Engineer: The target is subunit IIA of the Enterococcus PTS lactose transporter: MTQDEINEVAMQMILHAGNGRNLIKEALEKMDEDFFVEGEAQLKDAKKELNLAHNAQTKVVQYSMENPVDINLLFTHAQDTLMTILSEYNIAKQLFKLYYKISKIGG

The starting nanobody is: EVQLVESGGGLVKPGGSLRLSCAASGFSLSHMILAWFRQAPGKEREFVSAILGEFLKAYARSVKGRFTISRDNAKNSLYLQMNSLRAEDTAVYYCAAEMKAAGLGSPPQTFYWGQGTLVTVSS

Analyst: Nothing here is measured in a lab; the structures and outcomes are all computed predictions.

Engineer: Numbering each chain sequentially, binder A101 in CDR3 grazes target R21. Would A101->Y be worth keeping for binding?

Analyst: Not especially; predicted binding barely changes. The tyrosine finds no lasting partner, so its extra bulk seems to go unused. Alanine stays.

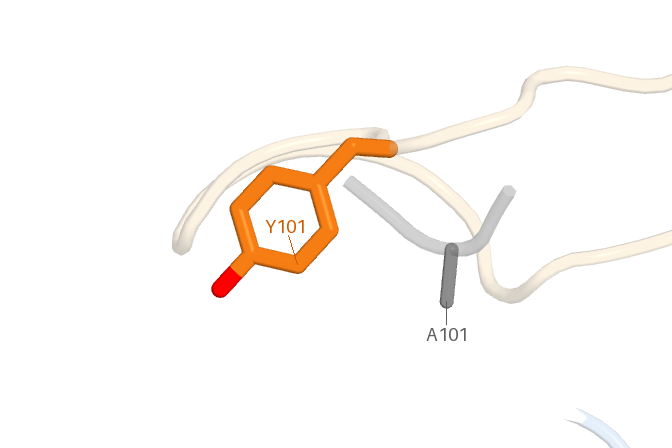
A101->Y is overlaid on the new pose, old side chain gray and new orange, with no target residue (otherwise blue) near enough to draw. In every panel, a dashed line is a polar contact in that particular model; some don't hold up in repeat predictions, and the text doesn't count them.

Engineer: F111 in CDR3 rests against target M11 and I14. Can F111->L be regarded as beneficial?

Analyst: No, it is predicted to be detrimental. Leucine keeps I14 but loses M11, although binder P108 gains a backbone hydrogen bond to target R21. The larger ring probably spans this hydrophobic patch better, and it stays.

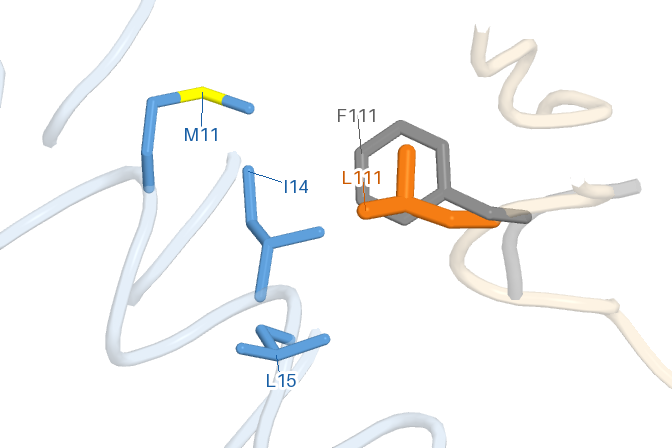
F111->L is shown with target M11, I14 and L15.

Engineer: K100, also in CDR3, brushes target H77. Does K100->G, with F111->Y on that same patch, compromise recognition?

Analyst: Yes, predicted recognition suffers badly, and no reliable pose emerges. Burying a hydroxyl may be costly, or glycine may loosen the loop; the two effects can't be separated.

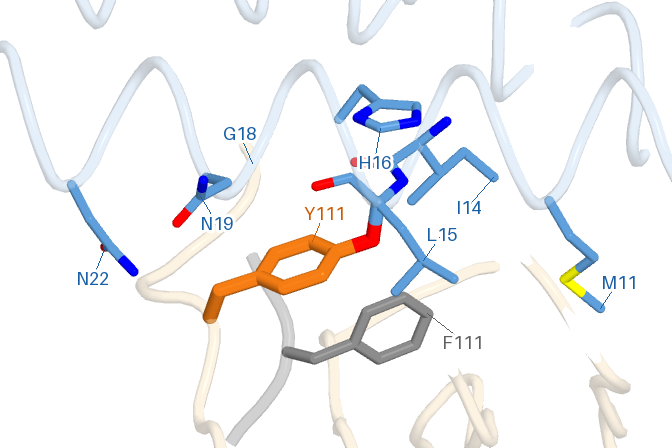
F111->Y is shown with target residues including M11, I14, L15 and G18.

Engineer: A58 in CDR2 touches target N7, and Q109 in CDR3 touches target R21. Would A58->N with Q109->Y be worth keeping?

Analyst: No, predicted binding declines sharply. Both side chains grow, but without a trustworthy pose there are no contacts to explain the loss.

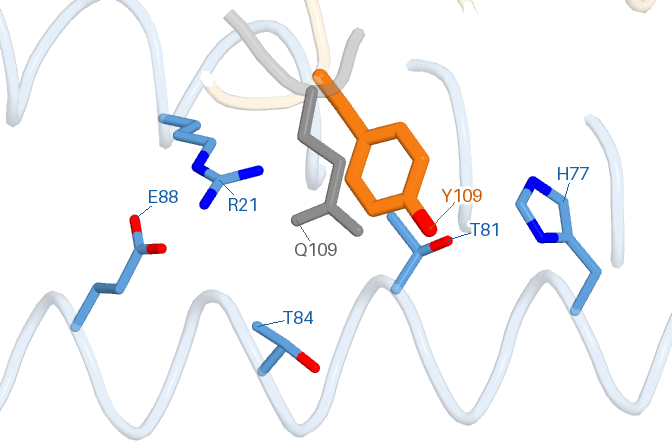
Q109->Y is shown with target R21, H77, T81, T84 and E88.

Engineer: L52 in CDR2 lies against target L73, while S106 in CDR3 has no stable partner. Is L52->M with S106->N beneficial for engagement?

Analyst: Yes, the pair is predicted to help and becomes the running best. M52 reaches both target L73 and L74, while N106 skims target K25. Methionine's longer, flexible chain plausibly suits the two leucines, though neither edit is isolated.

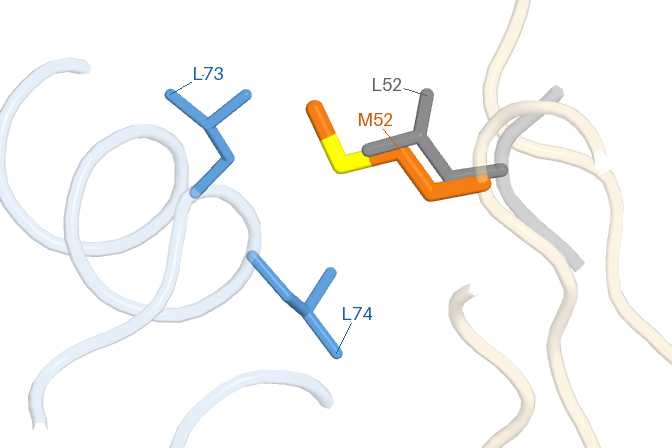
L52->M is shown with target L73 and L74.

Engineer: E98 in CDR3 leans on target H77 and hydrogen-bonds to it. Does E98->T compromise recognition?

Analyst: Yes, severely, in the prediction. Threonine loses H77 and only grazes target I14. It is probably too short to replace the carboxylate that meets the histidine.

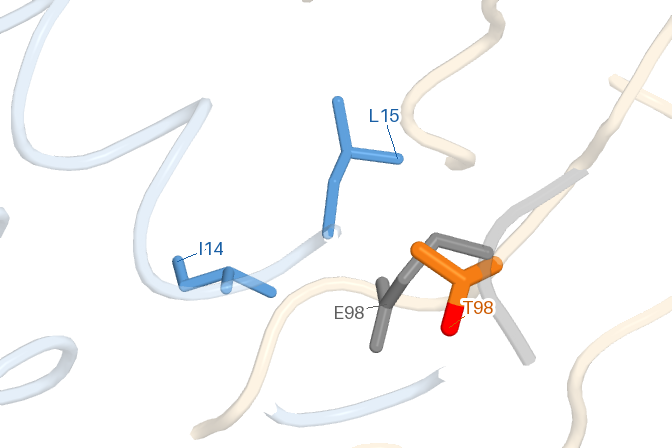
E98->T is overlaid on the new pose beside target I14 and L15.

Engineer: A58 still touches target N7, and Q109 now rests on target N22. Would A58->V with Q109->Y be worth adopting?

Analyst: Not especially; predicted binding hardly moves, so neither is kept. V58 adds target L74, and Y109 lies across target H77, T81, T84 and I85, while binder L56 loses target N72. Gains and costs may cancel.

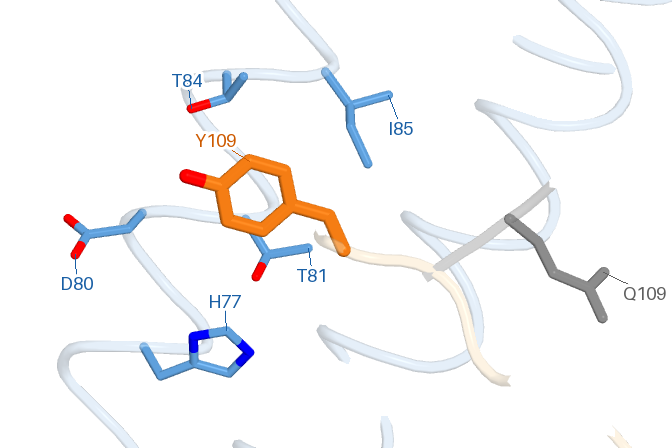
Q109->Y is overlaid on the new pose beside target H77, D80, T81, T84 and I85.

Engineer: In CDR3, P108 skims target N22, and F111 now covers target M11, I14 and L15. Can P108->R with F111->A be considered beneficial?

Analyst: No, it is predicted to be highly detrimental, leaving no dependable pose. Stripping the ring from that hydrophobic patch is a likely cause, given the leucine result, but arginine may contribute.

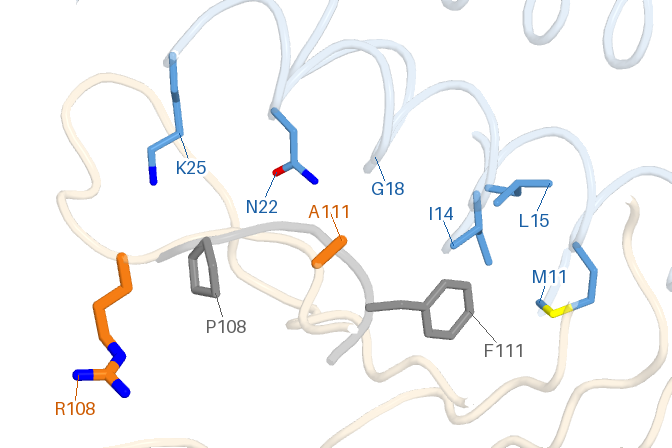
F111->A and P108->R are shown with target M11, I14, L15, G18, N22 and K25.

Engineer: P108 and Q109 both sit by target N22. Does P108->G with Q109->Y compromise recognition?

Analyst: No, predicted recognition improves, and both join the running best. G108 has no steady contact, but Y109 again covers target H77, T81, T84 and I85. Binder T110 gains a hydrogen bond to target N22, while framework F37 loses target L15. Glycine may let the loop settle around the tyrosine, though the earlier tyrosine variant with these contacts also differs in carrying V58.

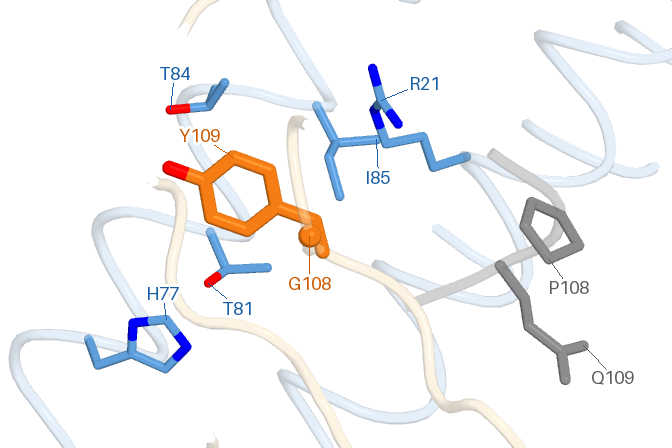
Q109->Y and P108->G are overlaid on the new pose beside target R21, H77, T81, T84 and I85.

Engineer: L56 in CDR2 contacts target N72, L73 and L74; T110 in CDR3 meets target G18 and bonds to N22. Would L56->I with T110->Q be worth keeping?

Analyst: No, modelled binding declines. I56 retains only L73, and Q110 loses the hydrogen bond, merely brushing G18 and N22. Isoleucine's earlier branching and glutamine's length could each spoil a close fit.

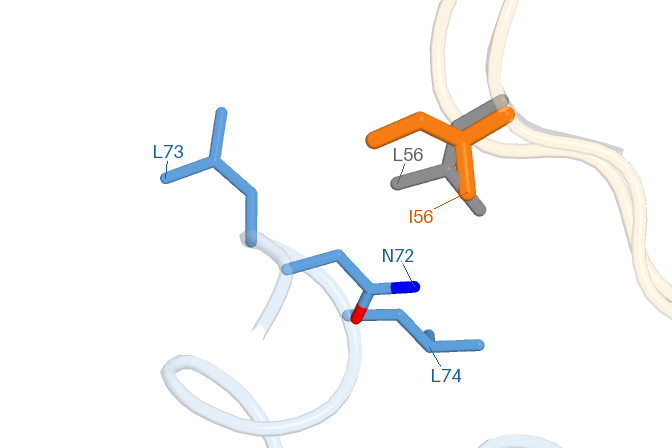
L56->I is shown with target N72, L73 and L74.

Engineer: Is A58->Q alone beneficial, where alanine sits against target N7?

Analyst: No, it is strongly detrimental in the prediction, with no credible pose. The space probably can't take a long polar side chain, which also casts suspicion on the earlier asparagine.

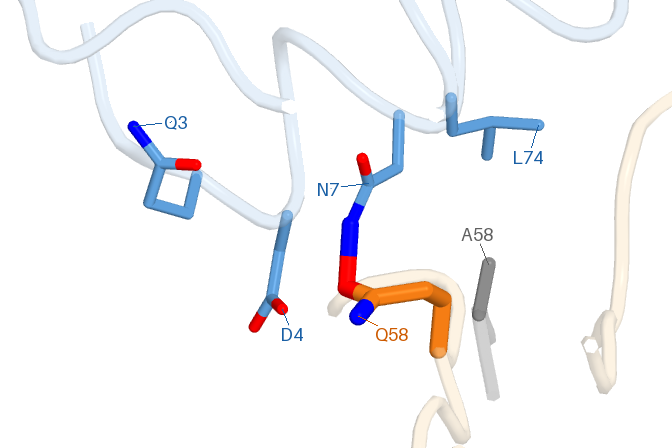
A58->Q is shown with target Q3, D4, N7 and L74.

Engineer: With A58 on target N7 and E98 on target H77, does A58->V plus E98->D compromise recognition?

Analyst: Yes, predicted recognition is compromised. V58 adds target L74 again, and D98 keeps the hydrogen bond but no longer nestles against H77. Binder L56 loses target N72, Y109 loses target T81, and T110 loses its bond to target N22. The shorter acid may pull the interface out of position, though valine could share the blame.

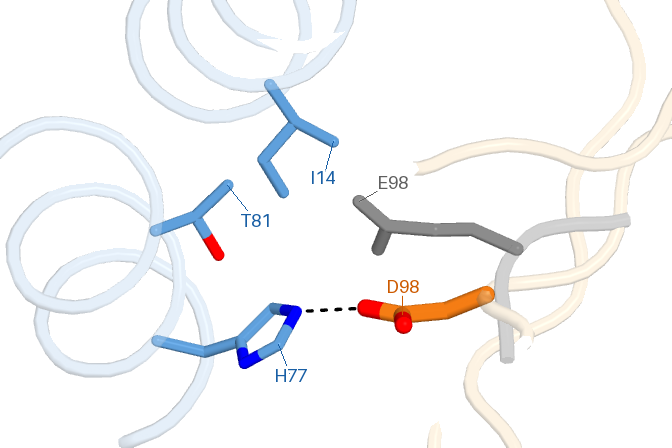
E98->D is shown with target I14, H77 and T81.

Engineer: M52 touches target L73 and L74, and Y109 spans target H77, T81, T84 and I85. Would M52->I with Y109->V be worth adopting?

Analyst: No, binding is expected to decline. I52 keeps only L74, and V109 just grazes target R21 and N22. Binder L56 loses contacts and T110 its hydrogen bond, despite new packing on target I14 and L15. Both branched replacements seem to lack reach.

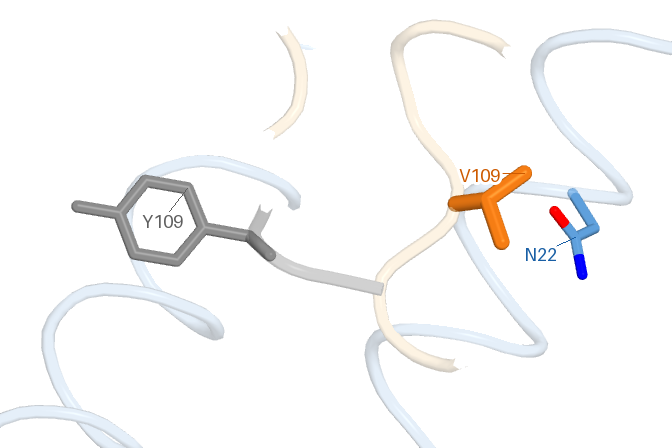
Y109->V is overlaid on the new pose beside target N22.

Engineer: I33 in CDR1 rests on target H77. Can I33->L be regarded as beneficial?

Analyst: Yes, it is predicted to be, and it enters the running best. L33 contacts target I14 and L74 instead, and binder F37 regains target L15. Moving the branch outward apparently lets a side chain of the same size bridge two hydrophobic patches.

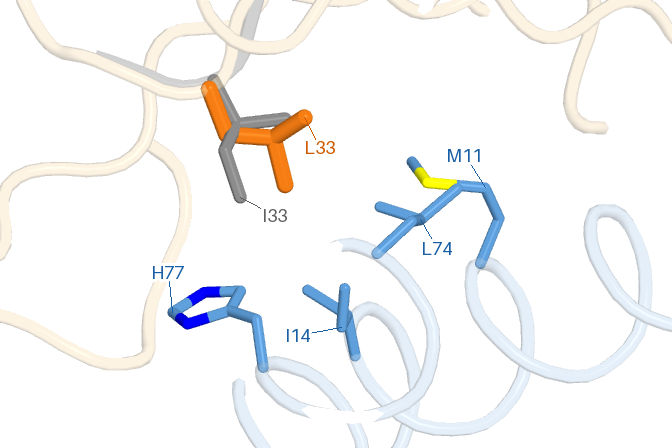
I33->L is shown with target M11, I14, L74 and H77.

Engineer: M52 now touches target L73, L74 and H77, and E98 still bonds to H77. Does M52->Q with E98->L compromise recognition?

Analyst: Yes, predicted recognition falls steeply, and the pose shifts. Q52 has no stable partner, and L98 trades H77 for target I14. Binder L33 and L56 lose contacts as others form elsewhere. Putting an amide among leucines and removing the histidine's polar partner probably mismatches both sites.

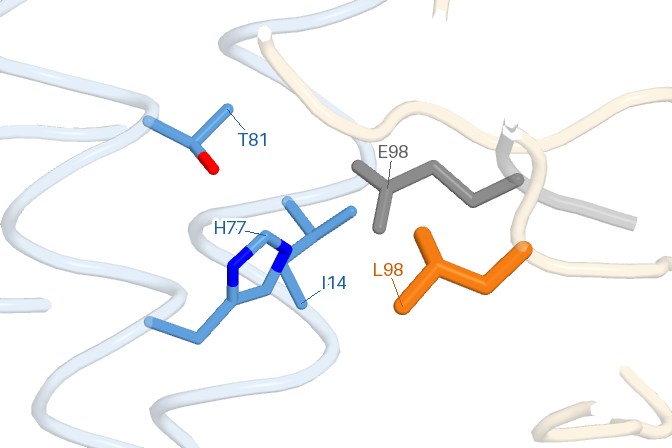
E98->L is shown with target I14, H77 and T81.

Engineer: L56 covers target N72, L73 and L74, while P107 in CDR3 brushes target R21. Would L56->T with P107->I be worth keeping?

Analyst: No, computed binding declines. T56 only skims L74, while I107 brushes R21 much as proline does. That suggests the smaller, more polar threonine is responsible, without proving it.

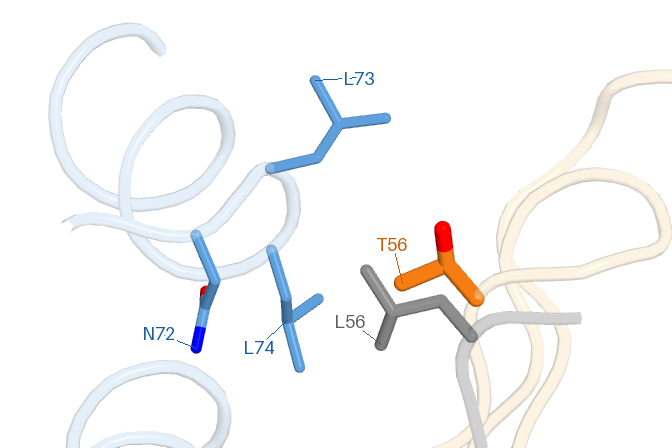
L56->T is shown with target N72, L73 and L74.

Engineer: M52 lies on target L73, L74 and H77, and N106 currently has no steady partner. Is M52->S with N106->L beneficial?

Analyst: No, it is predicted to be detrimental. L106 gains target E88 and a backbone hydrogen bond to target R21, and binder L104 reaches target L28. However, S52 holds nothing steadily, and binder L33 and L56 lose contacts. The CDR3 gains apparently can't make up for the thinner hydrophobic cluster.

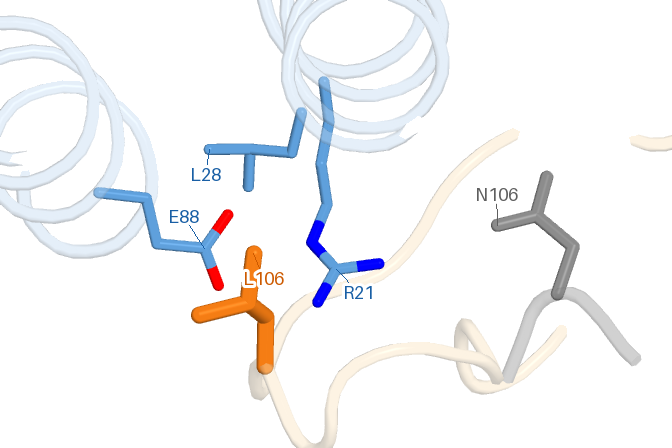
N106->L is overlaid on the new pose beside target R21, L28 and E88.

Engineer: Does L56->D alone, replacing the leucine on target N72, L73 and L74, compromise recognition?

Analyst: Yes, predicted recognition weakens. Aspartate only grazes L73, and a short, charged side chain is probably a poor match for the target's leucines.

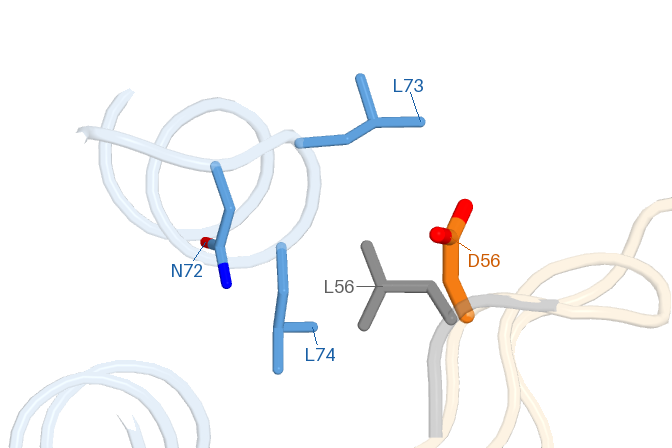
L56->D is shown with target N72, L73 and L74.

Engineer: Which design comes out best overall?

Analyst: The one carrying I33->L, L52->M, S106->N, P108->G and Q109->Y. It has a confidently modelled interface and is predicted to bind far better than the start: EVQLVESGGGLVKPGGSLRLSCAASGFSLSHMLLAWFRQAPGKEREFVSAIMGEFLKAYARSVKGRFTISRDNAKNSLYLQMNSLRAEDTAVYYCAAEMKAAGLGNPGYTFYWGQGTLVTVSS

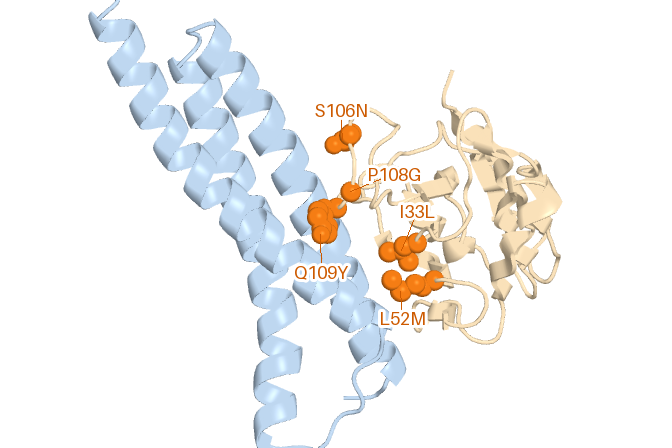
The final complex shows the target in pale blue and the binder in pale orange, with changed side chains as orange spheres.

Engineer: What does this target want from a binder?

Analyst: The predictions favor hydrophobic side chains with enough reach: F111 on target M11, I14 and L15, M52 and L56 around target L73 and L74, and L33 bridging the two patches. They also favor glutamate at binder 98, bonded to target H77, and a small residue at binder 58. In CDR3, they prefer tyrosine at 109 alongside glycine at 108, with the ring on target T81, T84 and I85 and binder T110 bonded to target N22.

The framework takes part too, although no variant tests it. Binder F37, F47 and W113 cover target M11 and L15 between them, R61 forms salt bridges with target E5 and E8, and K64 forms one with target D4.

The predictions argue against shrinking F111, replacing E98 with something shorter or nonpolar, putting polar residues at binder 52 or 56, and placing an amide at 58, though several of these lessons rest on paired edits.